Nanobody design against a nuclear transport factor 2 family protein

The site on this nuclear transport factor 2 family protein from Streptosporangiaceae posed a mixed chemical problem. A helix bearing charged, polar and hydrophobic side chains lay beside a strand with exposed backbone groups, so a binder had to cover nonpolar surface without leaving polar atoms buried and unpaired. All structures and binding effects described here were computed, not measured.

Target sequence: METLLPVTTQNMTHDNKNIVQQALTALVATGDVNALAPLLSEDFLHHRPDTTSQTKPEWLAAVGAALAPLTGMQVEIQHVLADGEHVVMHSRRRLPDAGPEITVIDIWRLNDGLIAEAWEIIEPVSQAAANLTWWEIR

Starting nanobody: QVQLVETGGGLVQPGGSLRLSCTASGFSPSRSWGTWYRQAPGKQRELVAVIDDDDSPLNYTDSVRGRFTISRDNTKNMVYLQMNSLKPEDTAVYYCNVNLINSWGQGTQVTVSS

Predicted complex (target, then binder):
Amino acid sequence: METLLPVTTQNMTHDNKNIVQQALTALVATGDVNALAPLLSEDFLHHRPDTTSQTKPEWLAAVGAALAPLTGMQVEIQHVLADGEHVVMHSRRRLPDAGPEITVIDIWRLNDGLIAEAWEIIEPVSQAAANLTWWEIR
Amino acid sequence: QVQLVETGGGLVQPGGSLRLSCTASGFSPSRSWGTWYRQAPGKQRELVAVIDDDDSPLNYTDSVRGRFTISRDNTKNMVYLQMNSLKPEDTAVYYCNVNLINSWGQGTQVTVSS
């Protein structure tokens, strides 16, 4: 006689898009980066386009410091794509009262149900037209 | 400025049902995640359910899976939480959110007791 495994538990561990949603919604729910920490691996790295990287404690400190200045930030999610270990989120973010607006690509890599790496690309909307000629020396 | 209004809470006996509604005014994103959270006395606010803009995947915290259903009506900009088979541990203030906005409504109280 064969014992059935819990189907819902197995199905949930296979959806990397849902893990990223859980991490982001946990941060929003609590306003506390400590809700985010259990969803990151201990060797987590956050990469920026200038080749700098932040470790888990460094990145969590940076996120925590940003919560107050980002009060009222609106996020418009444009695309969320998942393939293999990676989840890609394409969003626009705007501060209230005609504040700054950015377009963001976040790429998350997951391993064993935890977020192990992230890459973040930010483009200020005000600079988007000028960036089309990035090869010109200014 | 986005304003969030939760309605539909109340007092219900164990095994009963309630349907919560979320209205977001000042909200106009072309896409949205709809979320429900809850906060019991003395506890941190926790996620209950998420519905994203492409109609899947739906995500539920384990304690409500199979009992609660999140849905939305895009023609009315409404997000709903159908709560069935309610238990005393579901007693909390329920909050909605959209697109990860860092602001909150007053919530709606759900109390499950005999």

Numbering runs sequentially along each chain rather than by an antibody scheme, and all mutations were in the binder. Initially, binder Trp33 in CDR1 lay against target Gln21, Leu24 and Ile77, while Asp52 and Asp54 in CDR2 formed salt bridges with target Lys17. In CDR3, Asn99 hydrogen-bonded to the backbone of target Val75, and Leu100 contacted target Leu24 and Val28. Each candidate was made from and compared with the current lead, beginning with this design.

1. With P57R and L100I, predicted binding was reduced. Binder Pro57 had only grazed target Asn18, whereas Leu100 had covered hydrophobic surface on the target helix. Isoleucine branches closer to the backbone and may have fitted less well, but the candidate could not be placed reliably, leaving the cause open. The starting design was retained.

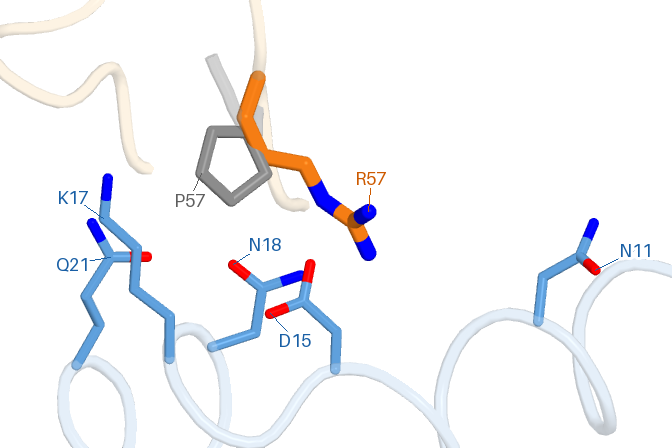
P57R overlaid on the earlier pose near target Asp15, Lys17 and Asn18, with the old side chain gray, the new one orange and target residues blue. The close-ups each come from a single predicted structure, whose polar contacts are dashed; the text follows the consensus of the predictions, so the two can differ.

2. The I101G and N102M candidate was predicted to bind more tightly and became the current lead. Binder Asn102 had skimmed the target, but Met102 rested against target Leu70 and Met73 and made a backbone hydrogen bond with the latter. Position 101 remained marginal, and binder Asn99 and Leu100 gained contacts with target Ile77 and Met89, respectively. Flexible, nonpolar methionine plausibly suited this patch, although glycine may also have helped the loop settle.

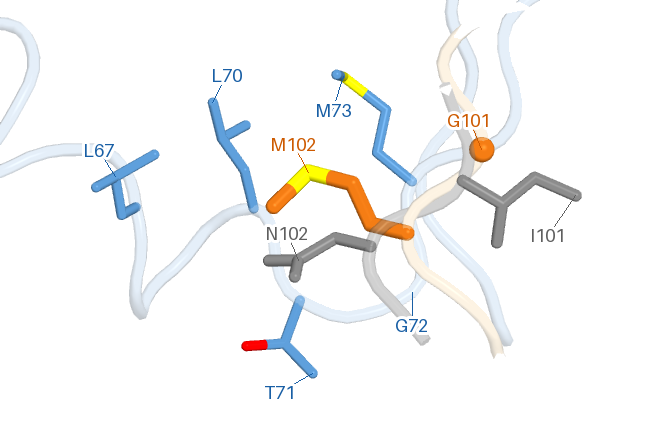
N102M and I101G beside target Leu67, Leu70, Gly72 and Met73.

3. S32Q and P57K were computed to be strongly favorable, and both were carried forward. Neither position had held a steady contact in the current lead. Now binder Gln32 hydrogen-bonded to the backbone of target Ile77, Lys57 formed a salt bridge with target Asp15, and Asn59 gained hydrogen bonds to target Asn18 and Gln21. Glutamine's reach and lysine's charge could each have contributed.

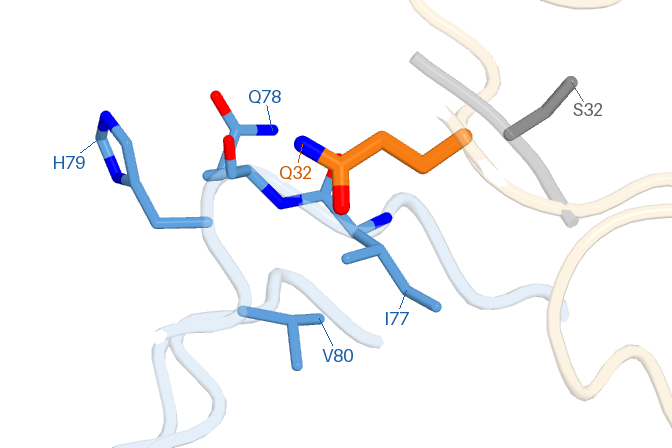
S32Q beside target Ile77, Gln78, His79 and Val80.

4. Q32Y, W33P and N99I sharply reduced predicted binding and were dropped. Binder Gln32 and Asn99 had hydrogen-bonded to the target strand's backbone, and Trp33 had contacted target Gln21, Ile77 and Met89. No dependable pose emerged, but replacing both amides and the large indole ring may have removed too much at once.

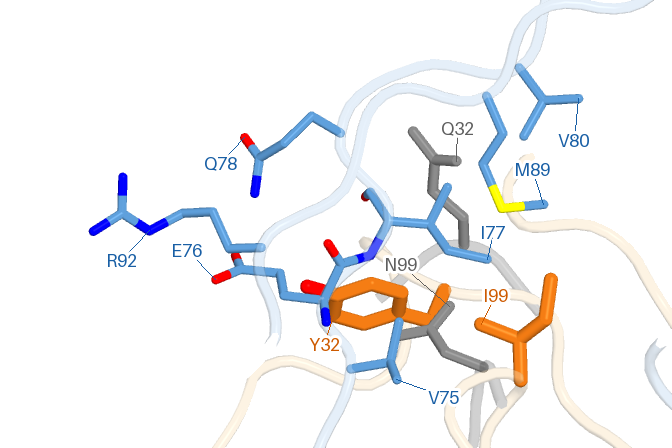
N99I and Q32Y overlaid on the earlier pose near target Val75, Glu76 and Ile77.

5. The candidate with S28T, K57Y and N99I was predicted to bind far more weakly and was set aside. Binder Ser28 had been peripheral. Tyr57 lacked the charge that had paired with target Asp15, and Ile99 lacked the amide that had bonded to target Val75. Either loss might have mattered, though the new pose was too uncertain to tell.

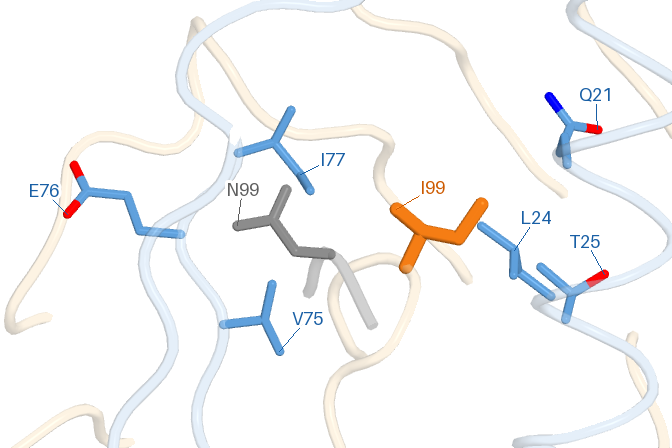
N99I among target Gln21, Leu24, Val75 and Ile77.

6. S30G with D52N was computed to be strongly unfavorable, and neither was kept. Binder position 30 had no stable contact before or after. Neutral Asn52 lost aspartate's salt bridge to target Lys17 and only brushed target Asn18 and Gln21. The missing charge was a plausible cause, although Gly30 could also have loosened CDR1.

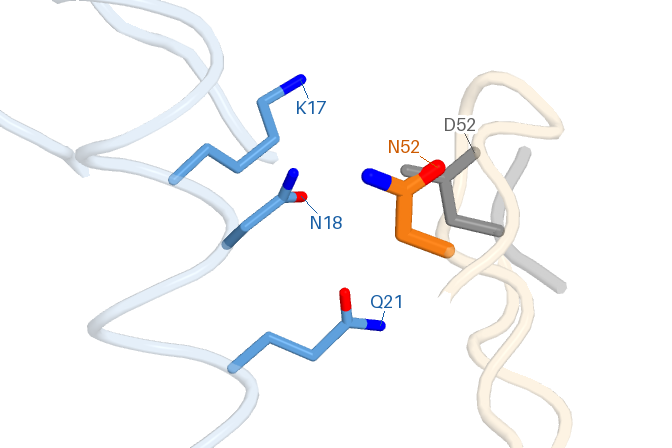
D52N near target Lys17, Asn18 and Gln21.

7. For S30L, N59D and M102V, predicted binding was greatly reduced, so the current lead stood. Binder Asn59 had hydrogen-bonded to target Asn18 and Gln21, and Met102 had covered target Leu70 and Met73. Aspartate lacks asparagine's donor group and valine lacks methionine's reach, but without a trustworthy pose these explanations remained conjecture.

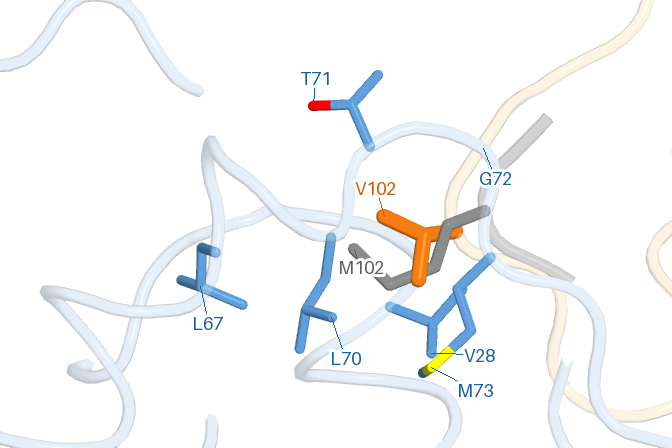
M102V near target Leu67, Leu70 and Met73.

8. G34M, D52E and N99L improved predicted binding, and all three entered the current lead. Binder Met34 made no steady contact, Glu52 gave up the salt bridge to target Lys17, and Leu99 traded the hydrogen bond to target Val75 for light contacts in a largely nonpolar area. Binder Val98 gained contact with target Val75, Trp33 moved from target Ile77 and Met89 to Lys17 and Val80, and binder Asp53 lost its salt bridge to target Lys17. These contacts did not clearly explain the gain.

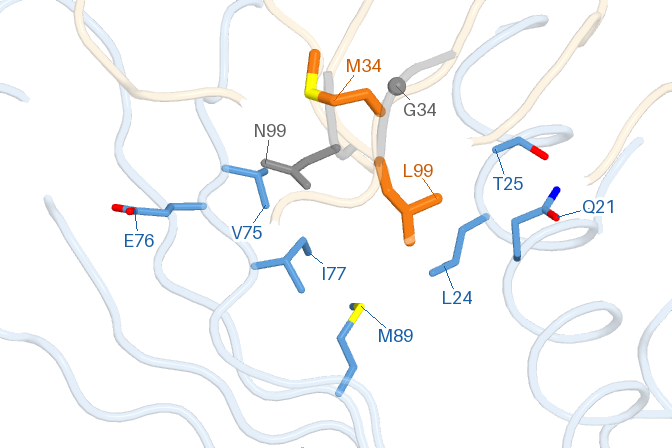
N99L and G34M with target Leu24, Val75, Ile77 and Met89.

9. The M102E and S103Y candidate was predicted to bind much more weakly and was discarded. Binder Met102 and Ser103 had both made backbone hydrogen bonds with target Met73. A charge beside target Leu70, or a bulky ring against target Gly72, may have disturbed that pairing, though the model gave no firm placement.

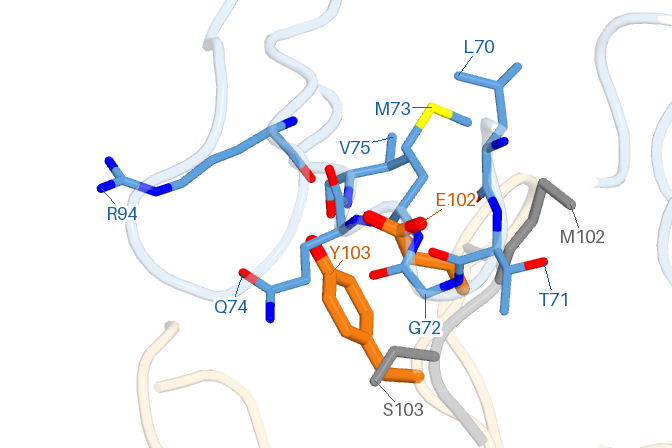
M102E and S103Y overlaid on the earlier pose near target Leu70, Gly72 and Met73.

10. Together, E52T, L100Y and G101E were computed to be highly unfavorable and were not adopted. Binder Glu52 and Gly101 had touched the target only lightly, while Leu100 had nestled against target Leu24 and Val75. Tyrosine may have been too large or polar there, but the pose was unresolved and the other mutations could have contributed.

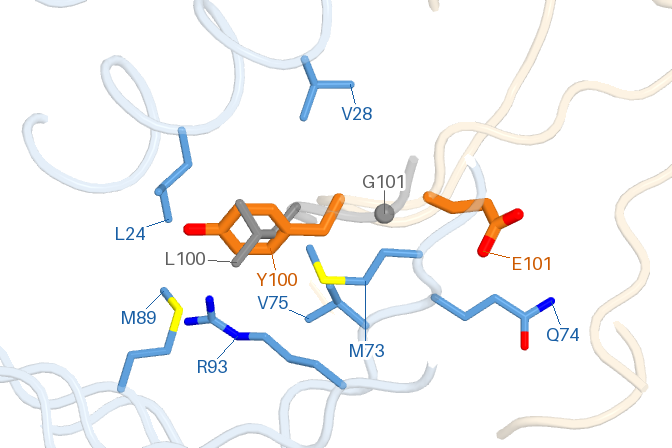
L100Y and G101E among target Leu24, Val28, Met73 and Val75.

11. Q32N and W33A left predicted binding much reduced and were rejected. Binder Asn32 kept the hydrogen bond to target Ile77, though not the contact with target Glu76. Ala33 lost tryptophan's contacts with target Lys17, Gln21 and Val80, and binder Val50 also came away from target Gln21. Removal of the ring seemed the likelier cause, although it was not tested alone.

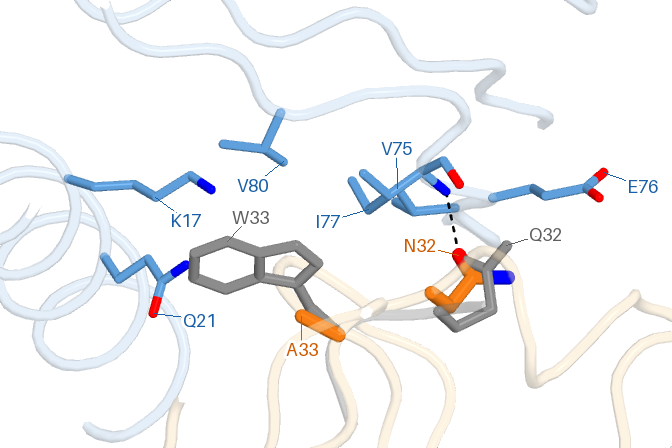
Q32N and W33A with target Lys17, Gln21, Ile77 and Val80.

12. With Q32K and M102L, the nanobody was predicted to bind far more weakly, and the current lead was retained. Lysine replaced the amide that had bonded to target Ile77, while leucine put a branched chain where methionine had met target Leu70 and Met73. Shape may have mattered alongside hydrophobicity, but no reliable structure was available to check this.

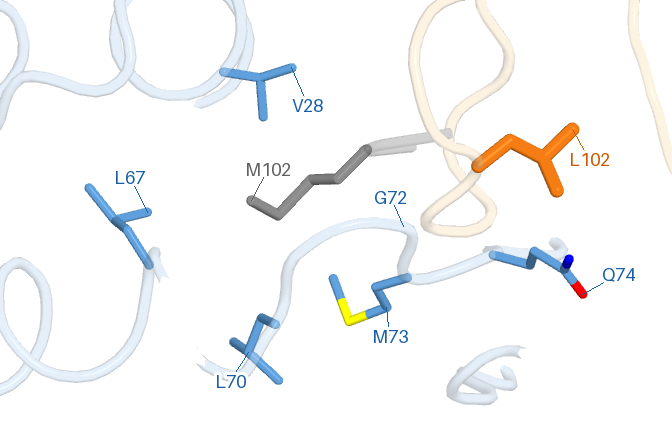
M102L overlaid on the earlier pose near target Leu67, Leu70 and Met73.

13. The combination of Q32E, L100S and S103T was computed to be very unfavorable and went no further. Its pose was uncertain. Binder Glu32 lacked glutamine's donor for the target Ile77 backbone, Ser100 offered little nonpolar surface to target Leu24 and Val75, and Thr103 added a branch near target Gly72. Any of these could have been costly.

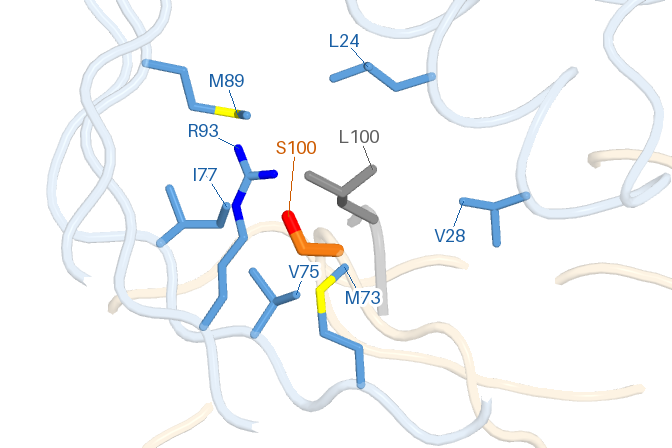
L100S overlaid on the earlier pose near target Leu24, Val28 and Val75.

14. After E52D and S103Y, predicted binding was steeply reduced, and both were dropped. Binder Asp52 had no steady contact where glutamate had made faint ones. Tyr103 lost serine's close fit against target Gly72 and its backbone hydrogen bond with target Met73, suggesting that extra bulk interfered with backbone pairing.

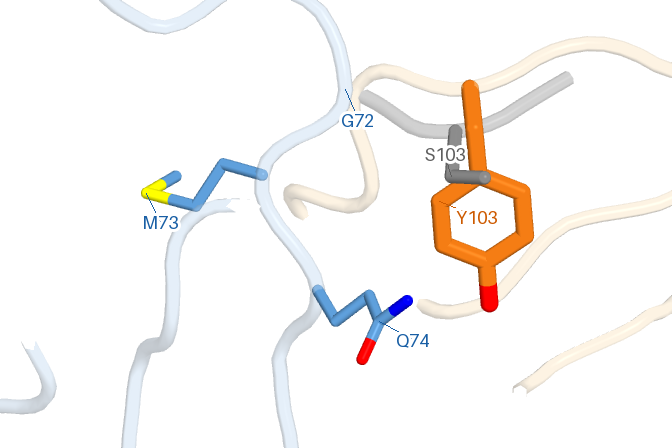
S103Y beside target Gly72, Met73 and Gln74.

15. The N59G and V98L candidate was predicted to bind much more weakly and was not kept. Binder Gly59 lost the hydrogen bond to target Asn18, whereas Leu98 preserved valine's contact with target Val75. This pointed toward position 59, without excluding a cost from the larger leucine.

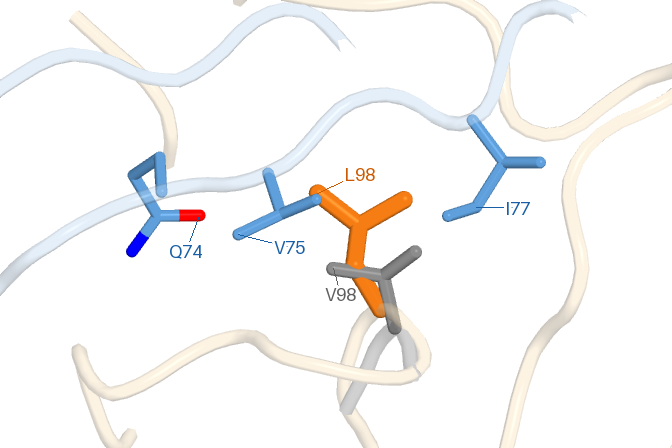
V98L beside target Gln74, Val75 and Ile77.

16. W33L and G101E were computed to be strongly unfavorable, leaving the current lead in place. Leucine probably could not span target Lys17, Gln21 and Val80 as tryptophan had, and glutamate added charge near nonpolar target Val28, Met73 and Val75. With no credible pose, neither explanation could be confirmed.

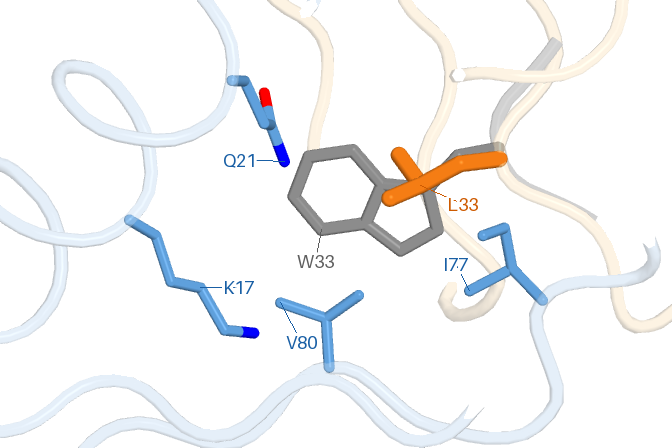
W33L among target Lys17, Gln21, Ile77 and Val80.

17. E52D, L99Q and G101E greatly reduced predicted binding and were set aside. The pose shifted, and binder Asp52 regained its salt bridge to target Lys17, while Gln99 and Glu101, like their predecessors, made only glancing contacts. Binder Trp33 changed partners, Val98 left target Val75, and Arg45 left target Ala29. Added polarity in CDR3 may have outweighed the restored charge pair.

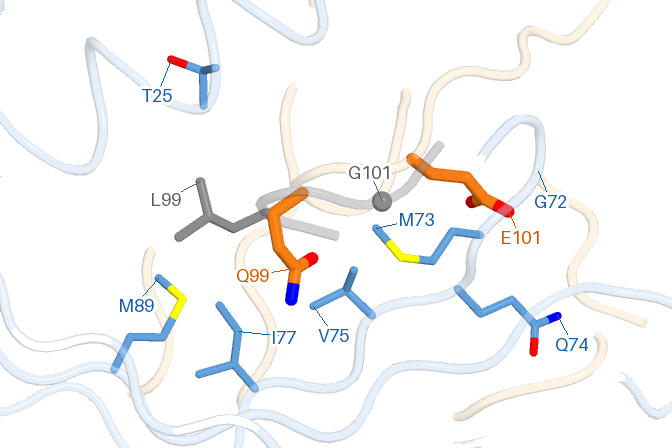
L99Q and G101E near target Met73, Gln74, Val75 and Ile77.

Candidate 8 was the best design overall, carrying S32Q, G34M, D52E, P57K, N99L, I101G and N102M. It was predicted to bind far more tightly than the starting nanobody, and its interface was modelled with confidence.

Final sequence: QVQLVETGGGLVQPGGSLRLSCTASGFSPSRQWMTWYRQAPGKQRELVAVIEDDDSKLNYTDSVRGRFTISRDNTKNMVYLQMNSLKPEDTAVYYCNVLLGMSWGQGTQVTVSS

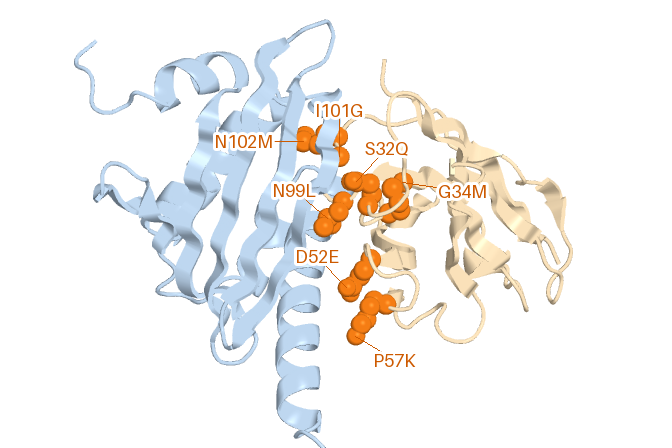
The final complex, with the target pale blue, the binder pale orange and side chains that differ from the start as orange spheres.

The predictions favored a binder that bridged helix and strand. In CDR1, this meant the Gln32 amide for the backbone of target Ile77 and the broad Trp33 ring across target Lys17, Gln21 and Val80. In CDR3, it meant nonpolar Val98 and Leu100 around target Val75, flexible Met102 against target Leu70 and Met73, and small Ser103, with the last two pairing with the target backbone. Binder Asn59 supplied a hydrogen bond to target Asn18, while framework Tyr37, Leu47 and Trp104 covered the target helix around Thr25, Val28 and Ala29.

The favored binder also had an acidic residue at 52, Lys57, Leu99 and Gly101, although none held a firm contact in the final model. The predictions argued against shrinking binder Trp33, enlarging Ser103, replacing Asn59, Leu100 or Met102, and putting charge at positions 32 or 101. Because every candidate combined mutations, these preferences for individual positions remained inferences.